Q: The target is a peptidase inhibitor family I36 protein from Streptomyces.

Target sequence: MNTHKRIALGFASLALAGGGLGGGVAVAADDGEATTQSRQAGLTTMQSAELQRQVDAVIAESGGRQVAANIVDLGHGASVRLVVPGEKYVRDLATTRGPVTAPIQAVCPNKDFCAYQGTNYTGHEQRFGECYKQDLKGSGWSGSGSWYNNQSQWYMRAEMYGKAGNRVYQDDGPGSHDQNANWRPVWSIKPC

Starting minibinder sequence: MYLIIKMEIHSDNEEDKKEFNEAYKRLRKAFGDIVSESDLEIYRDMAKHFKGKGNTVTLEVEEV

The two are predicted to dock like this:
């Protein structure tokens, strides 16, 4: 299941044979690297396995590329960043050793628009680092969530679109946010 | 360091005044009356844009 999906995705695992088959492996993060990062970040074996299953599902839906234990690169400056099972907030697994309890705003980097599946910046995150319209990835965008516009230019207002391509919301630009947003009518976001 | 800012436009171009005032209102709502140095750069960028269109724009900054 998770191992099968991971092997089938565009992330090439390291060749199983001990003698490398040449430089054809195009893996940003393989099973061994993701497992090592997860262990160093304090995940249990069960958490790591469930996290990888969730990553594999995002890759299967989006065609994205795994670039860290909990991160799928979607291209065009966008990414999906998954919460460790049992935790509330997305964290950087390369630099943190346990669950994050820091202020919610600290997780949306400068120059990005950040969307969260849960309210108050909890749950899985989709980041938008370029002015490129992206569909929301995954099944968790059907209820209440949150977003933060941390983009750096005065005119960068995010626009949210429904299934038919209709604009259903436009934010107030940099600094605006909503801790209790309704994702139900939203299918895609253009961050500027 | 925290800052209080005030920004005004002086222009004969009605469309520029409307765009400026609407954008300024949005930024004030989002950041409040007291802003950080990094937030100030957004206001400076906005002032540069409207000055580049030929308007007079003032940006006053007071340290808190």
């Amino acid at each position: 299941m998770n191992t099968h999906k991971r092997i089938a995705l565009g992330f090439a695992s390291l060749a199983l044979a001990g003698g490398g088959l040449g430089g054809g492996v195009a893996v940003a993060a393989d099973d061994g690297e993701a497992t090592t990062q997860s262990r160093q970040a304090g995940l249990t074996t069960m958490q790591s396995a469930e996290l990888q299953r969730q990553v594999d599902a995002v890759i299967a839906e989006s065609g994205g590329r795994q670039v860290a234990a909990n991160i799928v690169d979607l291209g065009h400056g966008a990414s999906v960043r998954l919460v460790v099972p049992g935790e509330k907030y997305v964290r950087d697994l390369a630099t943190t050793r346990g669950p994050v309890t820091a202020p919610i705003q600290a997780v949306c980097p400068n120059k990005d628009f950040c969307a969260y599946q849960g309210t108050n910046y909890t749950g899985h995150e989709q980041r938008f680092g370029e002015c490129y319209k992206q569909d929301l990835k995954g099944s968790g965008w059907s209820g209440s969530g949150s977003w933060y516009n941390n983009q750096s230019q005065w005119y960068m207002r995010a626009e949210m679109y429904g299934k038919a391509g209709n604009r259903v919301y436009q934010d107030d630009g940099p600094g605006s946010h909503d801790q209790n947003a309704n994702w139900r009518p939203v299918w895609s976001i253009k961050p500027c | 360091m925290y800052l209080i800012i005030k920004m005004e436009i002086h222009s004969d171009n009605e469309e520029d005044k409307k765009e400026f005032n609407e954008a300024y209102k949005r930024l004030r709502k989002a950041f409040g009356d007291i802003v950080s140095e990094s937030d100030l750069e957004i206001y400076r960028d906005m002032a540069k844009h409207f000055k580049g269109k030929g308007n007079t724009v003032t940006l006053e900054v007071e340290e808190v």

A: Structures and outcomes here are computed rather than measured, with each effect reflecting how a prediction model rates the interface.

Q: The first step is A23R/A30Q, in the binder's first helix. Ala23 rests against target Trp154, and Ala30 against target Gly175. What happens?

A: Predicted affinity falls sharply, and the binder has no reliable placement on the target. Longer side chains may not fit where the helix lies so close, though either substitution could be responsible. The starting design remains the running best.

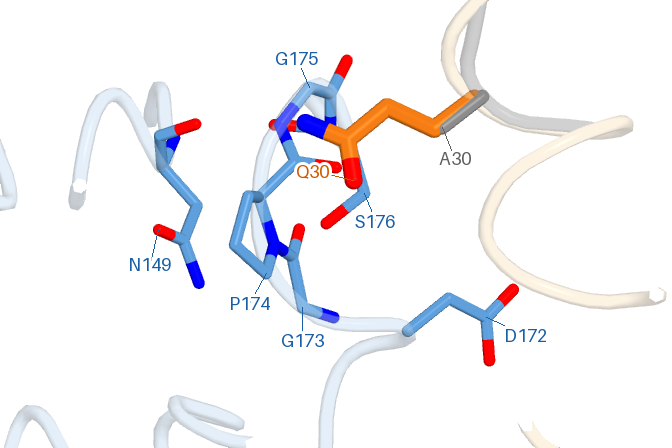
A30Q overlaid on the earlier pose near target Pro174 and Gly175, with the old side chain gray, the new one orange and target residues blue. In every panel, a dashed line is a polar contact in that particular model; the text goes by what most predictions agree on, which may be fewer bonds.

Q: What about R26E/L27W, in the same helix? Binder Arg26 lies against target Asp172 and the similarly charged Arg157, while binder Leu27 grazes target Trp154 and Pro174.

A: The variant ranks far worse, with no dependable docking. Glutamate might seem a better neighbour for Arg157, but it could repel Asp172, and the bulky tryptophan could crowd the interface.

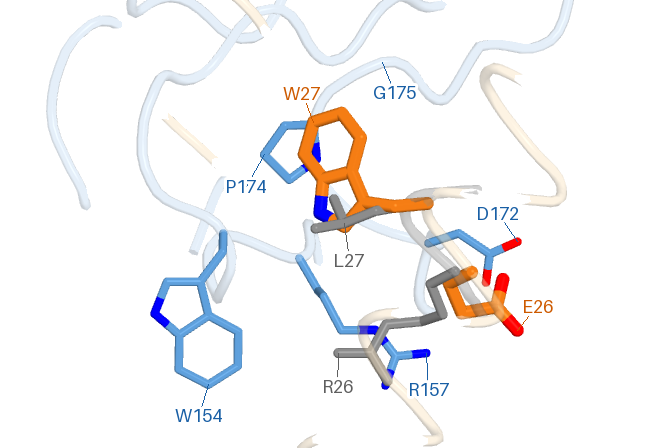
R26E/L27W overlaid on the earlier pose near target Trp154, Arg157, Asp172 and Pro174.

Q: And R26K alone, which keeps a positive charge beside target Arg157 and Asp172?

A: It brings a large predicted loss and leaves the binder's position uncertain. Charge alone appears insufficient, so arginine's reach and flat guanidinium group probably matter.

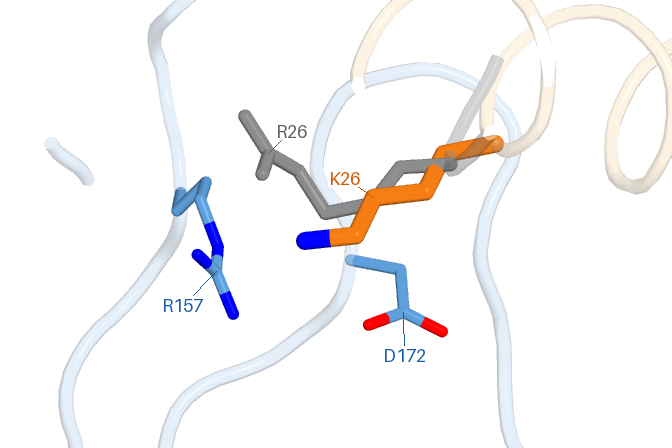
R26K with target Arg157 and Asp172.

Q: In the binder's second helix, Met46 leans on target Trp154. What does M46Y do?

A: The modelled interface deteriorates badly, and no convincing arrangement emerges. Flexible methionine may mould itself to the tryptophan in a way that a rigid ring cannot.

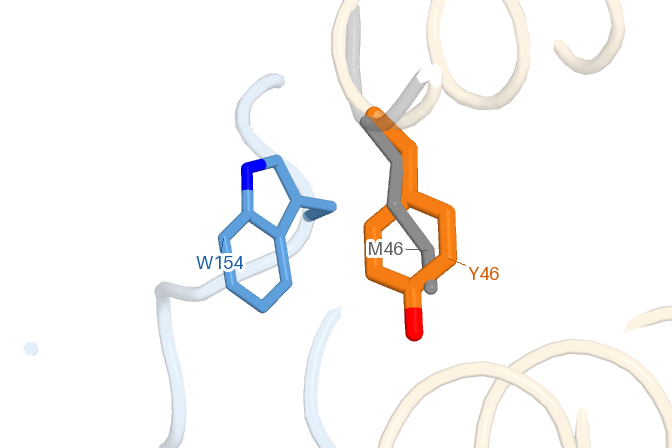
M46Y overlaid on the earlier pose beside target Trp154.

Q: R26Q/F50S changes the arginine by target Arg157 and Asp172, plus binder Phe50, which meets target Trp154 from the second helix. How does it fare?

A: It underperforms heavily in silico, without a trustworthy pose. Glutamine is shorter than arginine and neutral, while serine gives up an aromatic surface. Either loss could explain the result.

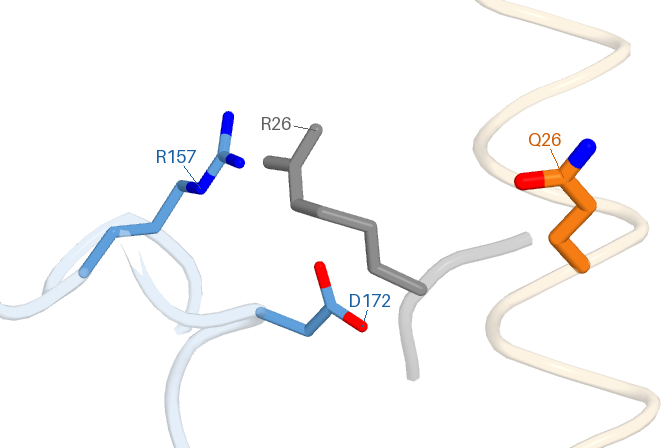
R26Q overlaid on the earlier pose near target Arg157 and Asp172.

Q: What of D45K/M46V, in the second helix? Binder Asp45 only brushes target Gln153 and Trp154, whereas Met46 sits against that tryptophan.

A: Predicted affinity drops steeply, and the new contacts cannot be assigned. Valine is short and less suited to helices, so it may leave Trp154 poorly covered. The charge reversal may also contribute.

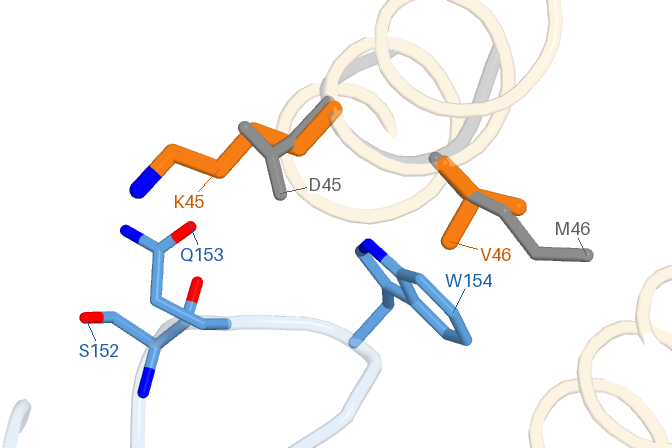
D45K/M46V overlaid on the earlier pose near target Ser152, Gln153 and Trp154.

Q: I42T/M46I also alters that helix. Binder Ile42 touches target Ser152 and joins Met46 against target Trp154. What is the result?

A: A large predicted loss, with no settled placement. Threonine adds polarity to a hydrophobic contact, and branched isoleucine may lack methionine's reach, but their effects are not separated.

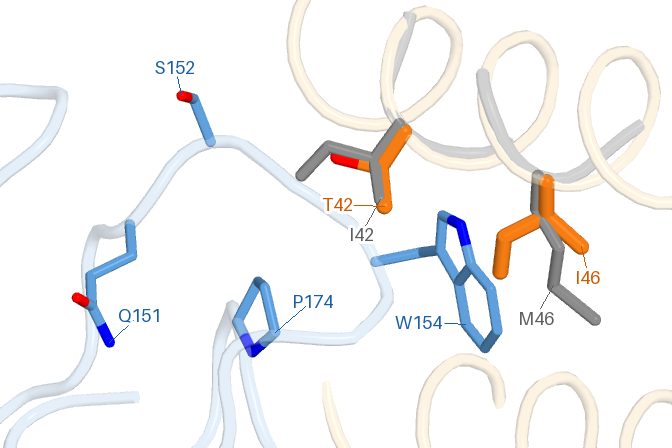
I42T/M46I overlaid on the earlier pose near target Ser152, Trp154 and Pro174.

Q: How about E19R/F31L, in the binder's first helix? Glu19 skims target Trp154, and Phe31 covers target Pro174 and Gly175.

A: This ranks much worse, and the docking is unresolved. Aromatic rings often sit well on proline and glycine, so leucine may be a poor replacement, although the new arginine could share the blame.

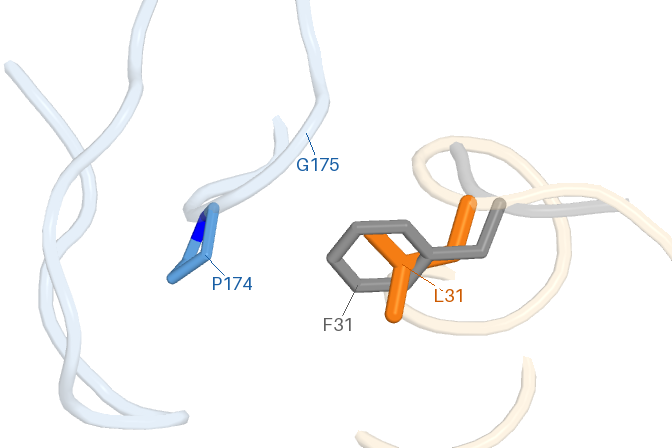
F31L overlaid on the earlier pose beside target Pro174 and Gly175.

Q: L3A/E8T lies in the binder's first strand, where neither Leu3 nor Glu8 consistently touches the target. What follows?

A: Predicted affinity rises, and this becomes the running best. Neither Ala3 nor Thr8 makes a lasting target contact, so the contacts do not explain the gain.

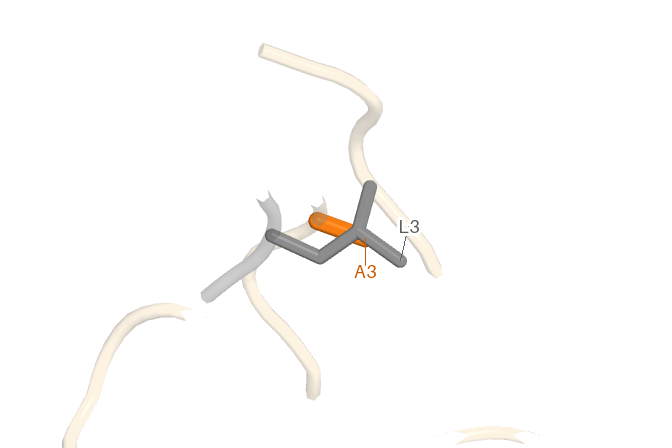
L3A, with no target residue close enough to draw.

Q: On that design, binder Ala30 meets target Gly175, and binder Ile42 meets target Ser152, Trp154 and Pro174. What does A30E/I42A do?

A: It underperforms the running best by a wide margin in silico, leaving no reliable pose. Glutamate may be too large beside Gly175, while alanine could leave a hollow where isoleucine sits.

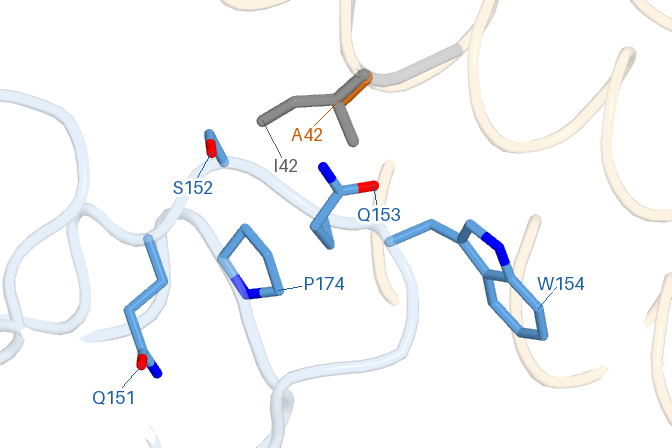
I42A overlaid on the earlier pose near target Ser152, Trp154 and Pro174.

Q: And R26A/D45H? Binder Arg26 still contacts target Arg157 and Asp172, with binder Asp45 at the fringe of target Gln153 and Trp154.

A: The modelled interface deteriorates severely, and the binder cannot be placed with confidence. Removing most of the arginine side chain is a plausible cause, though histidine's role is unknown.

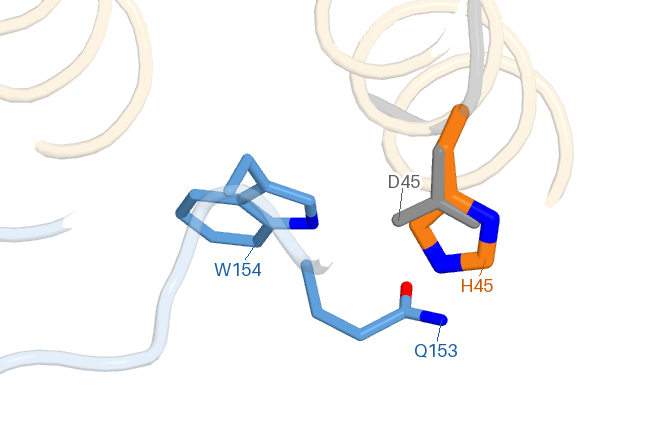
D45H overlaid on the earlier pose near target Gln153 and Trp154.

Q: Ser38, in the binder's second helix, has no regular contact with the target. What happens with S38Y?

A: There is a predicted gain, and the substitution joins L3A/E8T in the running best. Tyr38 rests against Asn110 in a target loop, so the larger side chain probably extends the interface to a surface that serine cannot reach.

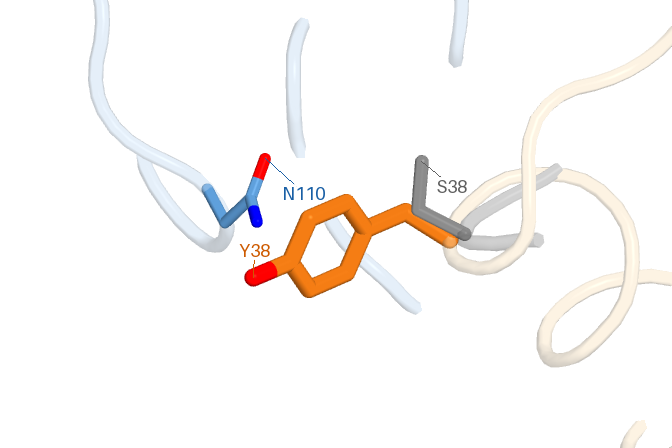
S38Y with target Asn110.

Q: R26D/H49I replaces the arginine facing target Arg157 and Asp172, and binder His49, which touches target Trp154 from the second helix. How does it rank?

A: Far worse, with no credible docking. Aspartate is short and could repel Asp172, while isoleucine removes a ring from beside Trp154. Both may matter.

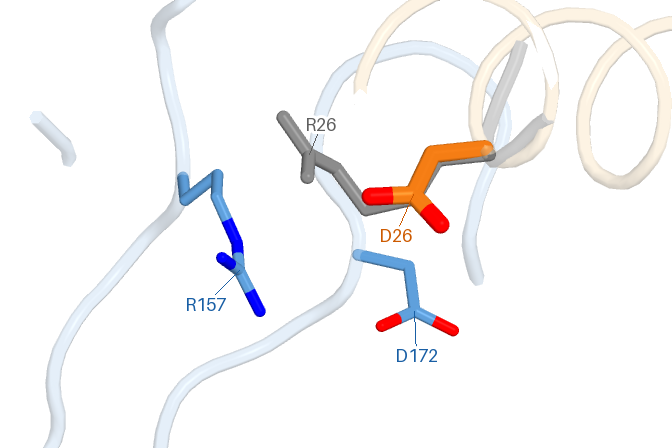
R26D overlaid on the earlier pose near target Arg157 and Asp172.

Q: What about S36D/D39Q? Binder Ser36 is in a loop and Asp39 in the second helix, and neither keeps in contact with the target.

A: The modelled interface improves greatly, and both substitutions are carried forward. Neither new residue engages the target steadily. However, binder Leu27 now settles against target Trp154, and binder Tyr38 gains hydrogen bonds to the backbone of target Gln151 and Ser152. The pair may adjust how the start of the second helix sits, but neither can be credited alone.

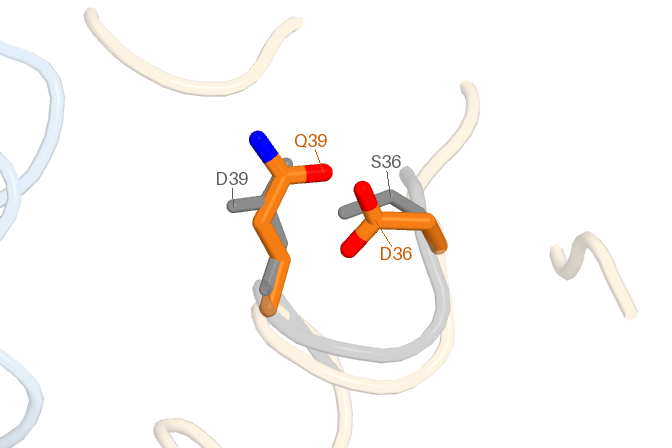
S36D/D39Q, with no target residue close enough to draw.

Q: Binder Tyr38 now lies against target Asn110 and Ser152, and hydrogen-bonds to the backbone of target Lys111, Asn150, Gln151 and Ser152. Binder Arg26 remains by target Arg157 and Asp172. What does R26S/Y38F do?

A: Predicted affinity falls a long way, so the running best stands. Phe38 still touches those same target residues, but without the hydroxyl it forms none of the hydrogen bonds. Ser26 only just reaches Asp172, and binder Leu27 loses its packing against target Trp154. The missing hydroxyl and the missing arginine are both plausible causes.

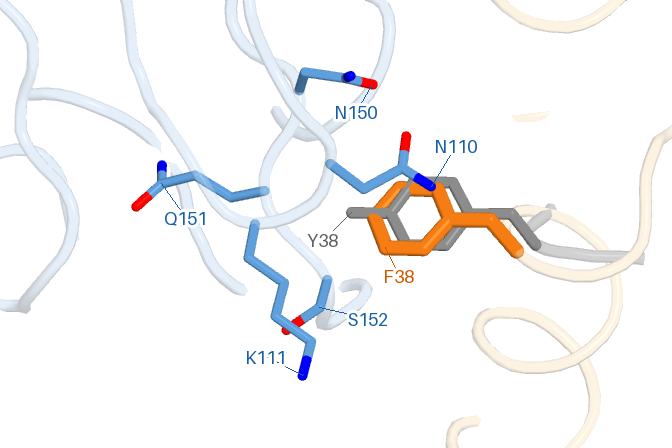
Y38F with target Asn110, Lys111, Asn150, Gln151 and Ser152.

Q: Which design is best overall?

A: The one carrying L3A/E8T/S36D/S38Y/D39Q. It ranks far better than the start, and its interface is predicted with confidence.

Its sequence: MYAIIKMTIHSDNEEDKKEFNEAYKRLRKAFGDIVDEYQLEIYRDMAKHFKGKGNTVTLEVEEV

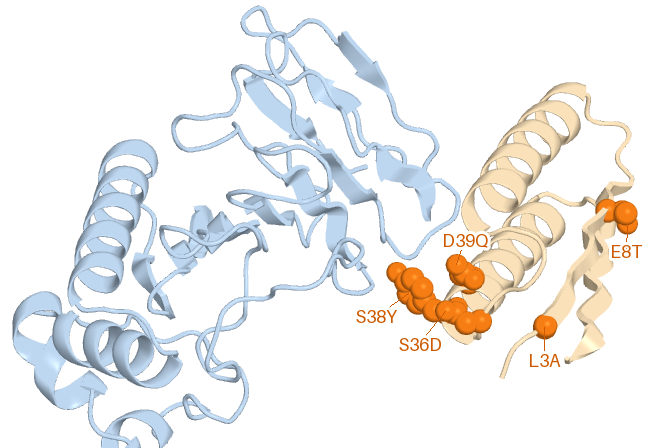
The final complex, with the target pale blue, the binder pale orange and side chains that differ from the start as orange spheres.

Q: What does this target want from a binder?

A: The predictions favor a closely fitted, largely hydrophobic cradle around target Trp154. Binder Glu19, Ala23 and Leu27 line it from the first helix, and Ile42, Met46, His49 and Phe50 from the second. Beside it, a small Ala30 and an aromatic Phe31 cover the target's Pro174 and Gly175 patch, while binder Asp45 hydrogen-bonds to target Gln153.

They also favor arginine at binder position 26, despite nearby target Arg157. Every variant replacing it ranks far worse, although only lysine is tried alone. At position 38, tyrosine offers both a ring for packing and a hydroxyl for the target backbone. Substitutions outside the contact surface, as in L3A/E8T and S36D/D39Q, can raise predicted affinity too.

The clearest things to avoid are lysine at 26 and tyrosine at 46. On the less direct evidence of paired substitutions, the predictions also disfavor enlarging Ala23 or Ala30, trimming the side chains around Trp154 and Pro174, and removing the hydroxyl of Tyr38. They favor keeping the central contacts intact and building outward from their edge.